Student: The target is mitochondrial methylmalonyl-CoA epimerase.

Target sequence: MPSKLSKGSDLSLPVYPALPQQRFVRRLSSAALPSVGRLNHVAIAVPSLEEAAQKYRDVLGVKVSAPQSLPEHGVRVVFVELPNTKLELLEPLGSSSPIAGFLQKNSAGGIHHICLEVDDIHASMRHVGERVRLLDKQPKIGAHGLPVVFAHPKDLCGVLTELEEVKR

Starting binder: QSFLEEFLKADYDLEDFDDSAKEAFKNYLEALRDVERRGGRRRRRSDRDLRRAERRLRQAENSFQMMFAQWEAQQDQ

In silico complex, binder last:
């Protein structure tokens, strides 16, 4: 289970230590910028899921999950739970897997994308989409059952970045 | 305009893509044709078959979009 999400309504914005003009500064911040929260995961494409899971477990001493097949997303996955985020080791499932081309060019594997949590995906898409290309004009349901959108890697320093809506 | 319309308008040479991207694009077009076929025939068939085909289309589109974006990021590198 990658996360437990609060279902409660949270209308507050992130609050930093108080400043002398906090009331005015807070209102401007909440009106202007969508927030990015936690690093939800780092997705790592690997040529062999069982070998990669064994290596992570044996070399780094991390806890790895059993393999799971996600045919609707074209991958098999092993989760590596860490105190502050998770790794997703991904192996292609099927010849049209979205990570197959990456592995053709990176045969030993590598980081495929990162996933950053946002609290309002439409607000994030409006702000981010004005500055970088998004791969879709509307959010889609990702592998975790939550709304997601990807930002083009050329526009974020070569890194394919997933935004996933996680309500606070 | 849909992703497909924008992609086709850019007039990419499919021979520039690797085999995985070509297969993903082929699967995307086949899924699109399947939805079109079932939409015209669904008056005589259950909506469940159409919804299943639509899910396959969304999956095929997502796969190709991601492979295409990764291909684009590797150009000029």
């Amino acid at each position: 289970m990658p996360s437990k999400l609060s279902k409660g309504s949270d209308l507050s914005l992130p609050v930093y230590p108080a400043l002398p003009q906090q009331r005015f500064v807070r209102r401007l911040s909440s009106a202007a910028l969508p927030s990015v929260g936690r690093l939800n995961h780092v997705a790592i494409a690997v040529p062999s899921l069982e070998e990669a899971a064994q290596k992570y477990r044996d070399v780094l001493g991390v806890k790895v999950s059993a393999p799971q097949s996600l045919p609707e997303h074209g991958v098999r996955v092993v989760f590596v739970e860490l105190p502050n985020t998770k790794l997703e080791l991904l192996e292609p499932l099927g010849s049209s897997s979205p990570i197959a081309g990456f592995l053709q060019k990176n045969s030993a594997g590598g980081i495929h994308h990162i996933c950053l949590e946002v609290d309002d995906i439409h607000a994030s898409m409006r702000h981010v989409g004005e500055r970088v290309r998004l791969l879709d004009k509307q959010p889609k349901i990702g592998a975790h059952g939550l709304p997601v959108v990807f930002a083009h890697p050329k526009d974020l320093c070569g890194v394919l970045t997933e935004l996933e809506e996680v309500k606070r | 305009q849909s992703f497909l319309e924008e992609f086709l308008k850019a007039d990419y040479d499919l021979e520039d893509f690797d085999d995985s991207a070509k297969e993903a694009f082929k699967n995307y077009l086949e899924a699109l044709r399947d939805v079109e076929r079932r939409g015209g025939r669904r008056r005589r068939r259950s909506d469940r078959d159409l919804r299943r085909a639509e899910r396959r289309l969304r999956q095929a589109e997502n796969s190709f979009q991601m492979m295409f974006a990764q291909w684009e990021a590797q150009q000029d590198q």

Tutor: Every structure and outcome here is computed, not measured.

Student: The first candidate changes Met66 to Ile in the binder's third helix. The methionine lies against target Pro98, His112, Phe150 and Leu160. Should I expect binding to change?

Tutor: Yes, the prediction is far better, so this becomes the parent, the design to beat. Ile66 rests on target Pro98 and Phe150. A compact, less flexible side chain may suit this largely nonpolar patch.

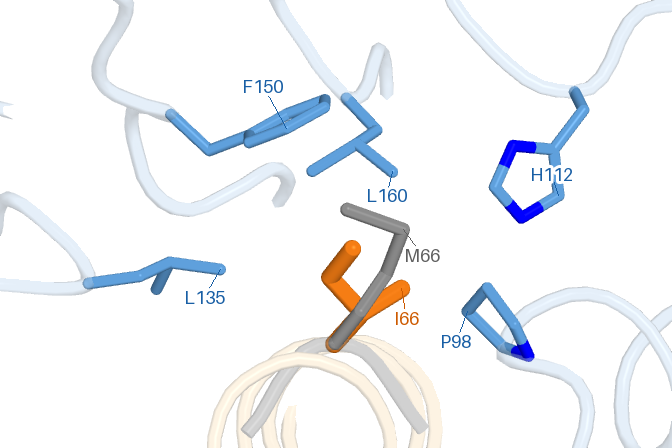
Met66 to Ile, with the old side chain gray, the new one orange, and target residues including Pro98 and Phe150 blue. Throughout, dashed lines are the polar contacts of just the one model drawn; some don't hold up in repeat predictions, and the text doesn't count them.

Student: Next come Glu23 to Leu, Asn62 to Val and Gln74 to Tyr. The originals graze target Ser95, graze Lys140 and rest on Lys105, respectively. What is the expected outcome?

Tutor: Likely impaired, so the parent stays. Leu23 meets target Ser95 and Tyr74 meets Lys105, but Val62 has no lasting partner. Ile66 also loses target Pro98, which may matter, though no single mutation can be blamed.

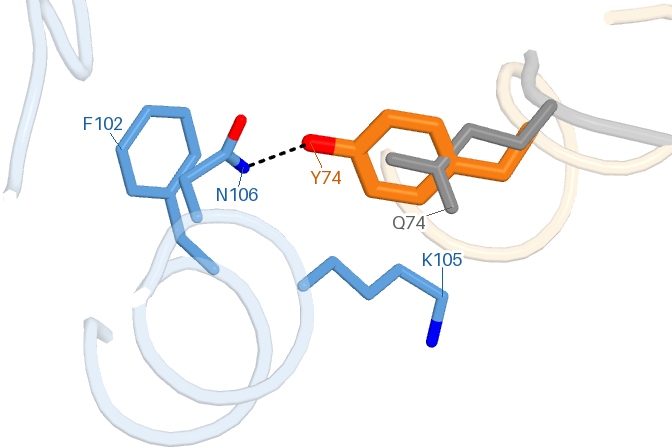
Gln74 to Tyr beside target Phe102, Lys105 and Asn106.

Student: Take Ile66 to Leu, Glu72 to Leu and Gln74 to Asn. These now touch target Pro98 and Phe150, His152, and Lys105, respectively. Is the binder less effective?

Tutor: Yes, it is predicted to be far less effective. No reliable bound structure emerges, so contacts cannot identify the cause.

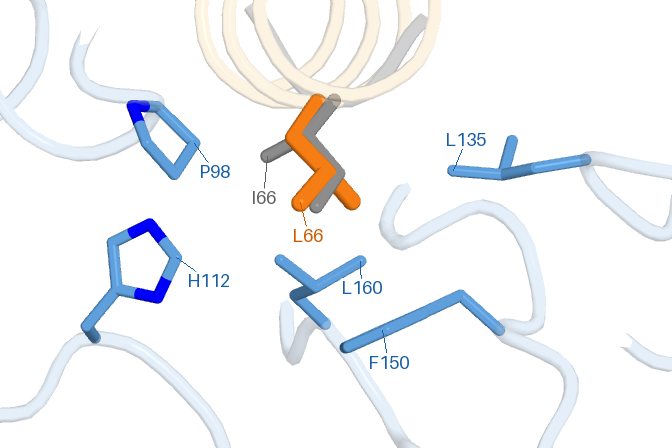
Ile66 to Leu among target Pro98, His112, Leu135, Phe150 and Leu160.

Student: Binder Gln65 hydrogen-bonds to target Asp136, Lys140 and the Leu135 backbone. Does Gln65 to Lys make a better binder?

Tutor: Yes, it is predicted to be better and becomes the parent. Lys65 keeps the backbone bond and forms a salt bridge with target Asp136, while binder Glu61 no longer sits near that like charge. Charge pairing probably explains the gain.

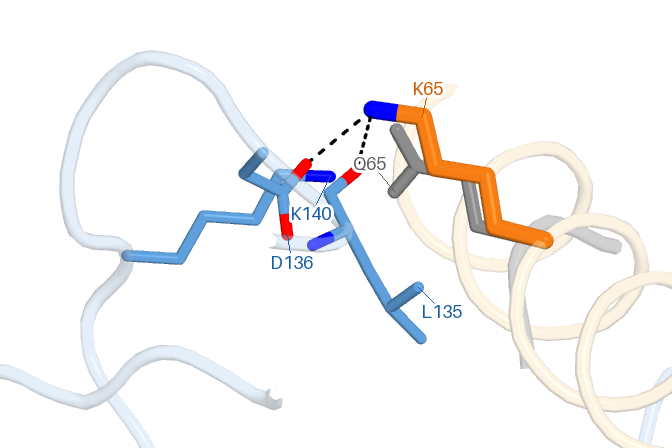
Gln65 to Lys beside target Leu135, Asp136 and Lys140.

Student: Now Arg55 to Asn, Ser63 to Thr and Glu72 to Ala. Arg55 brushes the target's own Glu72, Ser63 touches target Pro98 and bonds to the Ser96 backbone, and binder Glu72 lies against and bonds to target His152. Stronger or weaker?

Tutor: Much weaker, the predictions suggest. Asn55 has no stable contact, Thr63 keeps serine's contacts, and Ala72 hardly reaches target His152 or Lys154. Lost packing at 72 or extra bulk at 63 could be responsible.

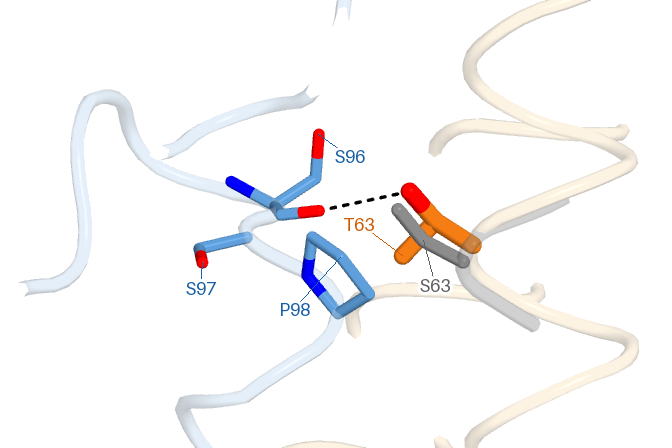
Ser63 to Thr beside target Ser96, Ser97 and Pro98.

Student: Binder Gln70 hydrogen-bonds to target His112. Will Gln70 to Arg leave binding intact?

Tutor: No, the predicted change is for the worse. Arg70 bonds to the target's His112 backbone and reaches Phe102 and Leu160. Those nonpolar neighbors may accommodate a charge poorly.

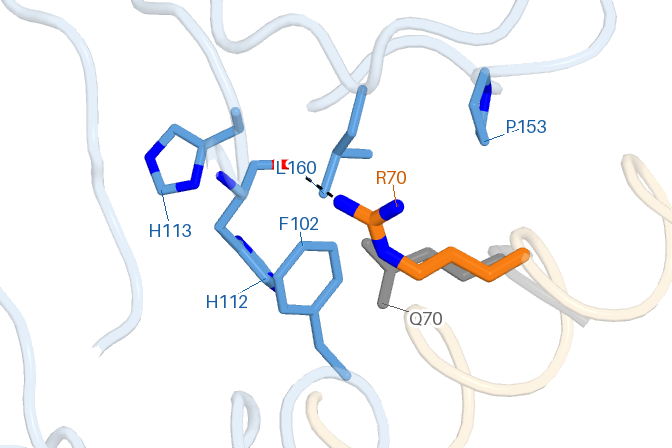
Gln70 to Arg near target Phe102, His112 and Leu160.

Student: Consider Asp18 to Glu, Asn62 to Phe and Ser63 to Gly. Asp18, in a loop, skims target Gln104 and Lys105, Asn62 skims Lys140, and Ser63 meets Ser96 and Pro98. What should I expect?

Tutor: Likely improved binding, and all three carry forward into the new parent. Glu18 forms a salt bridge with target Lys105, Phe62 covers Pro98, Lys140 and Phe150, and Gly63 just brushes Pro98. Binder Arg55 now pairs with target Glu72 and Arg56 meets Ser96, although Ser20 loses its bonds to Gln104. Glycine may let the helix settle closer, but the credit cannot be divided here.

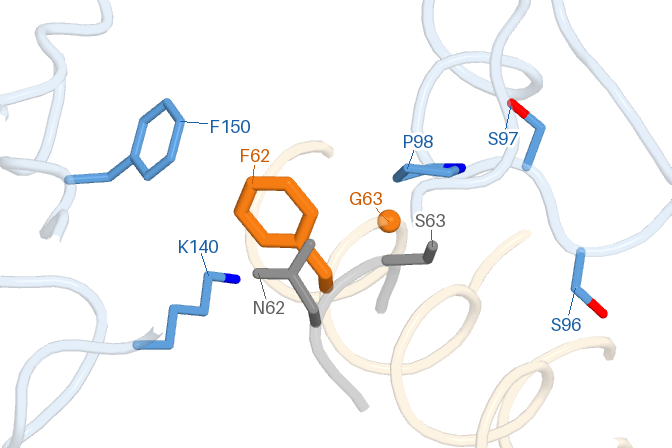
Asn62 to Phe and Ser63 to Gly near target Ser96, Pro98, Lys140 and Phe150.

Student: Binder Glu61 has no persistent target contact. Does Glu61 to Asp make the binder less effective?

Tutor: Yes, far less effective in the prediction. Asp61 has no partner either, so contacts don't explain it. Aspartate's lower helix propensity is one possibility.

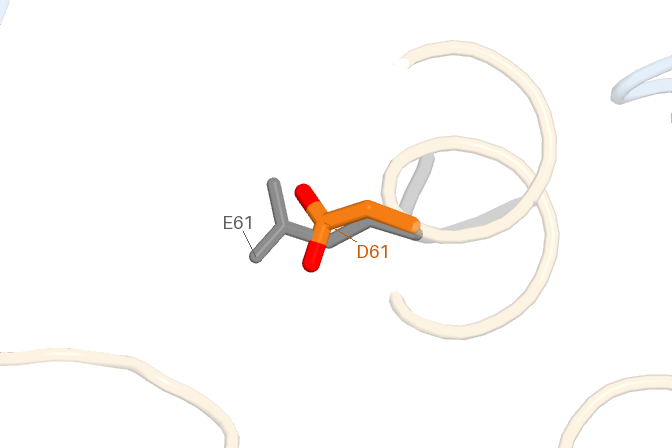
Glu61 to Asp, with no target residue close enough to draw.

Student: What about Lys65 to Pro, Glu72 to Ile and Ala73 to Glu? These engage target Leu135 and Asp136, His152, and Pro153 and Lys154, respectively. Is that a better binder?

Tutor: No, it is predicted to be much poorer, with no dependable binding arrangement. Proline cannot form the salt bridge and may disrupt the helix, but the other mutations could contribute.

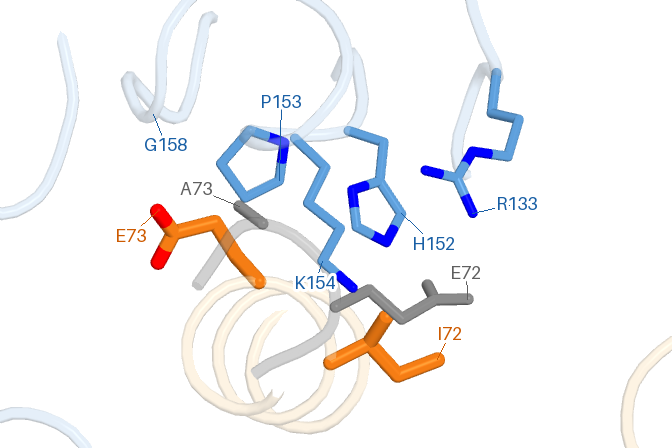
Glu72 to Ile and Ala73 to Glu near target His152, Pro153 and Lys154.

Student: Binder Glu18 leans on target Lys105 and pairs with its charge. Is Glu18 to Asp stronger or weaker?

Tutor: Neither; it is computed to be about equivalent, so Glu18 stays. Aspartate keeps the salt bridge, suggesting the extra length adds little.

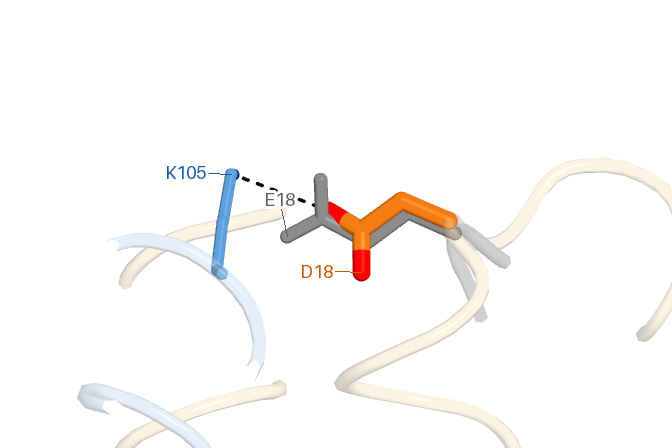
Glu18 to Asp beside target Lys105.

Student: Binder Phe62 spans target Pro98, Lys140 and Phe150. Should Phe62 to Ala change binding?

Tutor: Predicted binding stays about intact, and the parent remains. Ala62 only grazes target Pro98, while binder Ala69 gains Leu135 and Lys65 nears the like-charged Lys140. The ring appears dispensable, which hints that Gly63 mattered in the earlier gain.

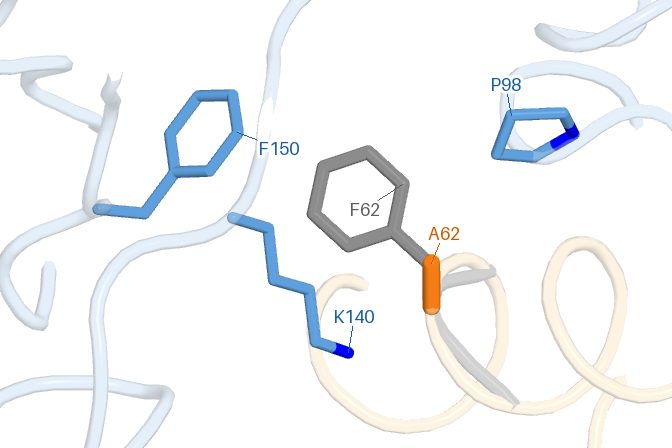
Phe62 to Ala near target Pro98, Lys140 and Phe150.

Student: Next are Glu18 to Asp, Arg55 to Val and Gln59 to Phe. Glu18 pairs with target Lys105. Arg55 touches target Pro71 and pairs with Glu72, while Gln59 bonds to both their backbones and touches His73, Ser96 and Pro98. What is the outlook?

Tutor: Likely impaired. Asp18 keeps its bridge, but Val55 loses contact, and binder Arg58 also loses its bridge to target Glu72. Phe59 spreads over that loop without hydrogen bonds. Since Asp18 alone is neutral, the lost polar contacts are the probable cost.

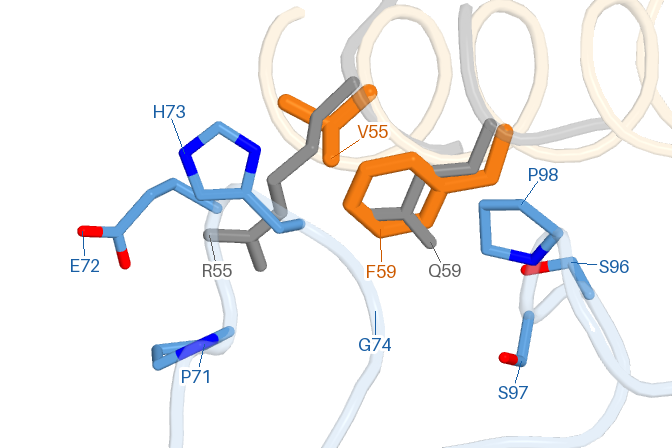
Gln59 to Phe and Arg55 to Val near target Pro71, Glu72, His73 and Pro98.

Student: Binder Ala69 nestles against target His152 and Pro153. Is Ala69 to Lys less effective?

Tutor: Yes, the predicted loss is large, and no credible complex appears. There may be no room for a long, charged side chain.

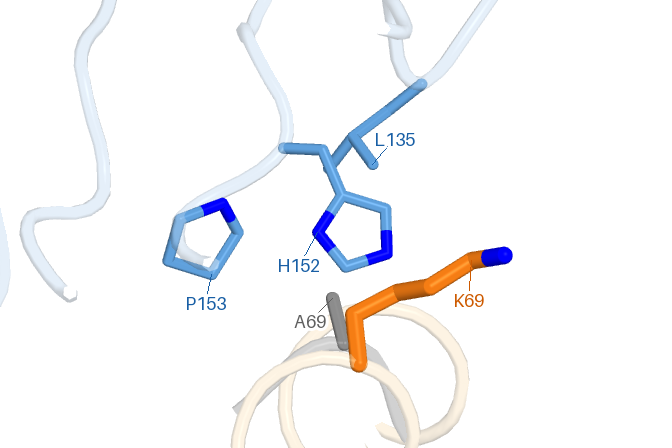
Ala69 to Lys near target Leu135, His152 and Pro153.

Student: Binder Gln74 hydrogen-bonds to target Lys105. Does Gln74 to Lys bind better?

Tutor: No, they are predicted to be on par, so Gln74 stays. Lys74 trades the bond for a nearby like charge. Perhaps these flexible side chains can avoid each other near the helix end.

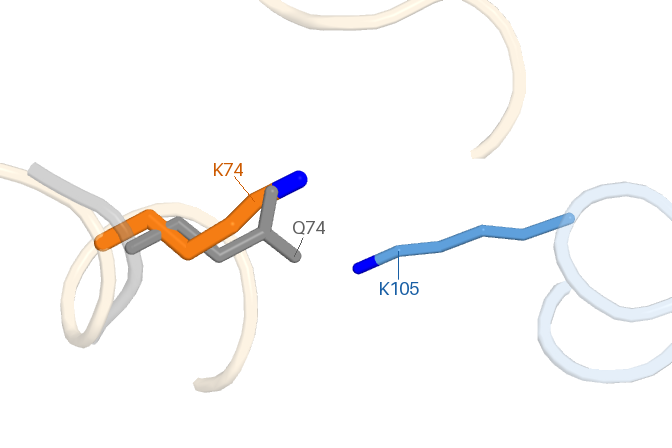
Gln74 to Lys beside target Lys105.

Student: Binder Gly63 lightly touches target Pro98. Would Gly63 to Leu be stronger or weaker?

Tutor: Far weaker, by prediction. Leu63 meets target His73 and Pro98, but the binder shifts. Despite new contacts elsewhere, Arg55 loses target Glu72 and Arg56 loses Ser96. The bulk probably wedges the helix away.

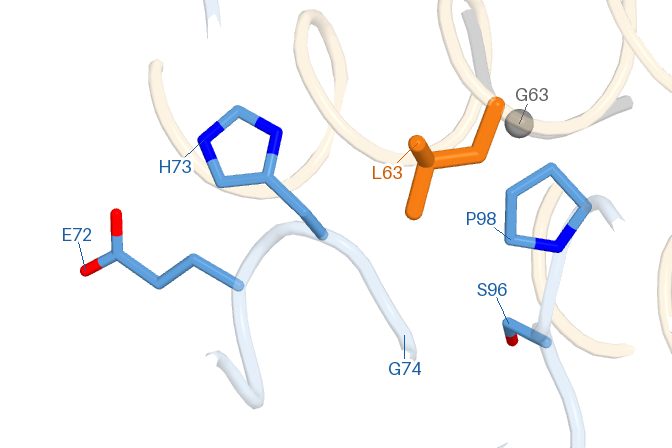
Gly63 to Leu near target His73, Ser96 and Pro98, with the old binder overlaid on the new pose.

Student: Binder Glu72 rests on target His152 and hydrogen-bonds to it. Should Glu72 to Met change binding?

Tutor: It is expected to leave binding about intact, and the parent stays. Met72 still lies against target His152, and its backbone bonds to Lys154. The glutamate's charge and hydrogen bond seem unnecessary.

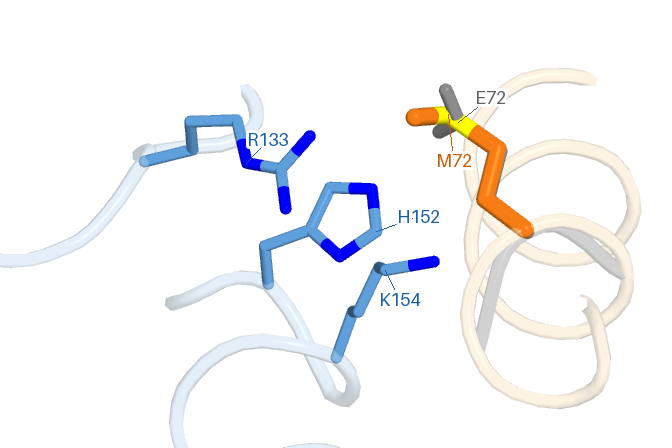
Glu72 to Met near target Arg133, His152 and Lys154.

Student: How does Phe62 to Ile compare, given that the ring covers target Pro98, Lys140 and Phe150?

Tutor: Likely comparable, so Phe62 stays. Ile62 keeps only target Pro98, and binder Ala69 and Lys65 adjust as they do with alanine. This position appears tolerant.

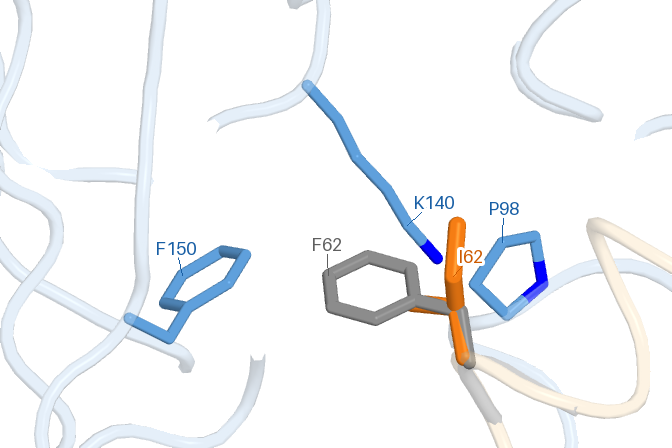
Phe62 to Ile near target Pro98, Lys140 and Phe150.

Student: Which design is best overall?

Tutor: The one carrying Glu18, Phe62, Gly63, Lys65 and Ile66. It is predicted to bind far better than the start, with a confidently modelled interface.

Final binder: QSFLEEFLKADYDLEDFEDSAKEAFKNYLEALRDVERRGGRRRRRSDRDLRRAERRLRQAEFGFKIMFAQWEAQQDQ

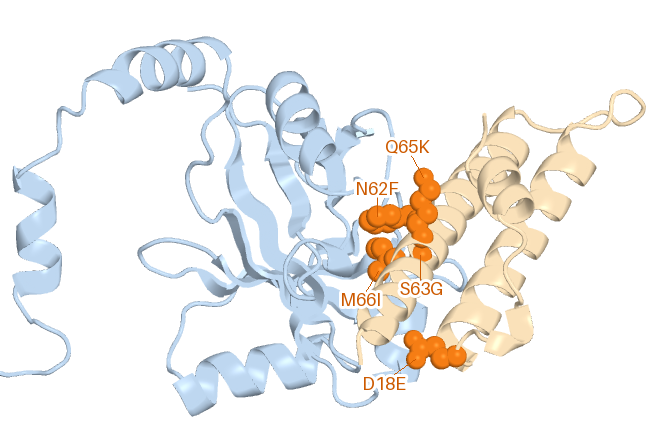
The final complex, with the target pale blue, the binder pale orange and side chains that differ from the start as orange spheres.

Student: So what does this target want?

Tutor: The predictions favor an interface carried by the binder's third helix. Isoleucine suits 66, which finally sits against target His112 and Leu160, and lysine suits 65, opposite target Asp136. Small residues are favored at 63 and 69, facing target Pro98 and Pro153. Arg55, Arg58 and Gln59 supply polar partners for the loop around target Glu72, though none is tested alone.

There is more freedom elsewhere in the binder: either acid at 18, Phe, Ile or Ala at 62, Glu or Met at 72, and Gln or Lys at 74. The predictions argue against bulk at 63 or 69, arginine at 70 and aspartate at 61, and proline within this helix is suspect.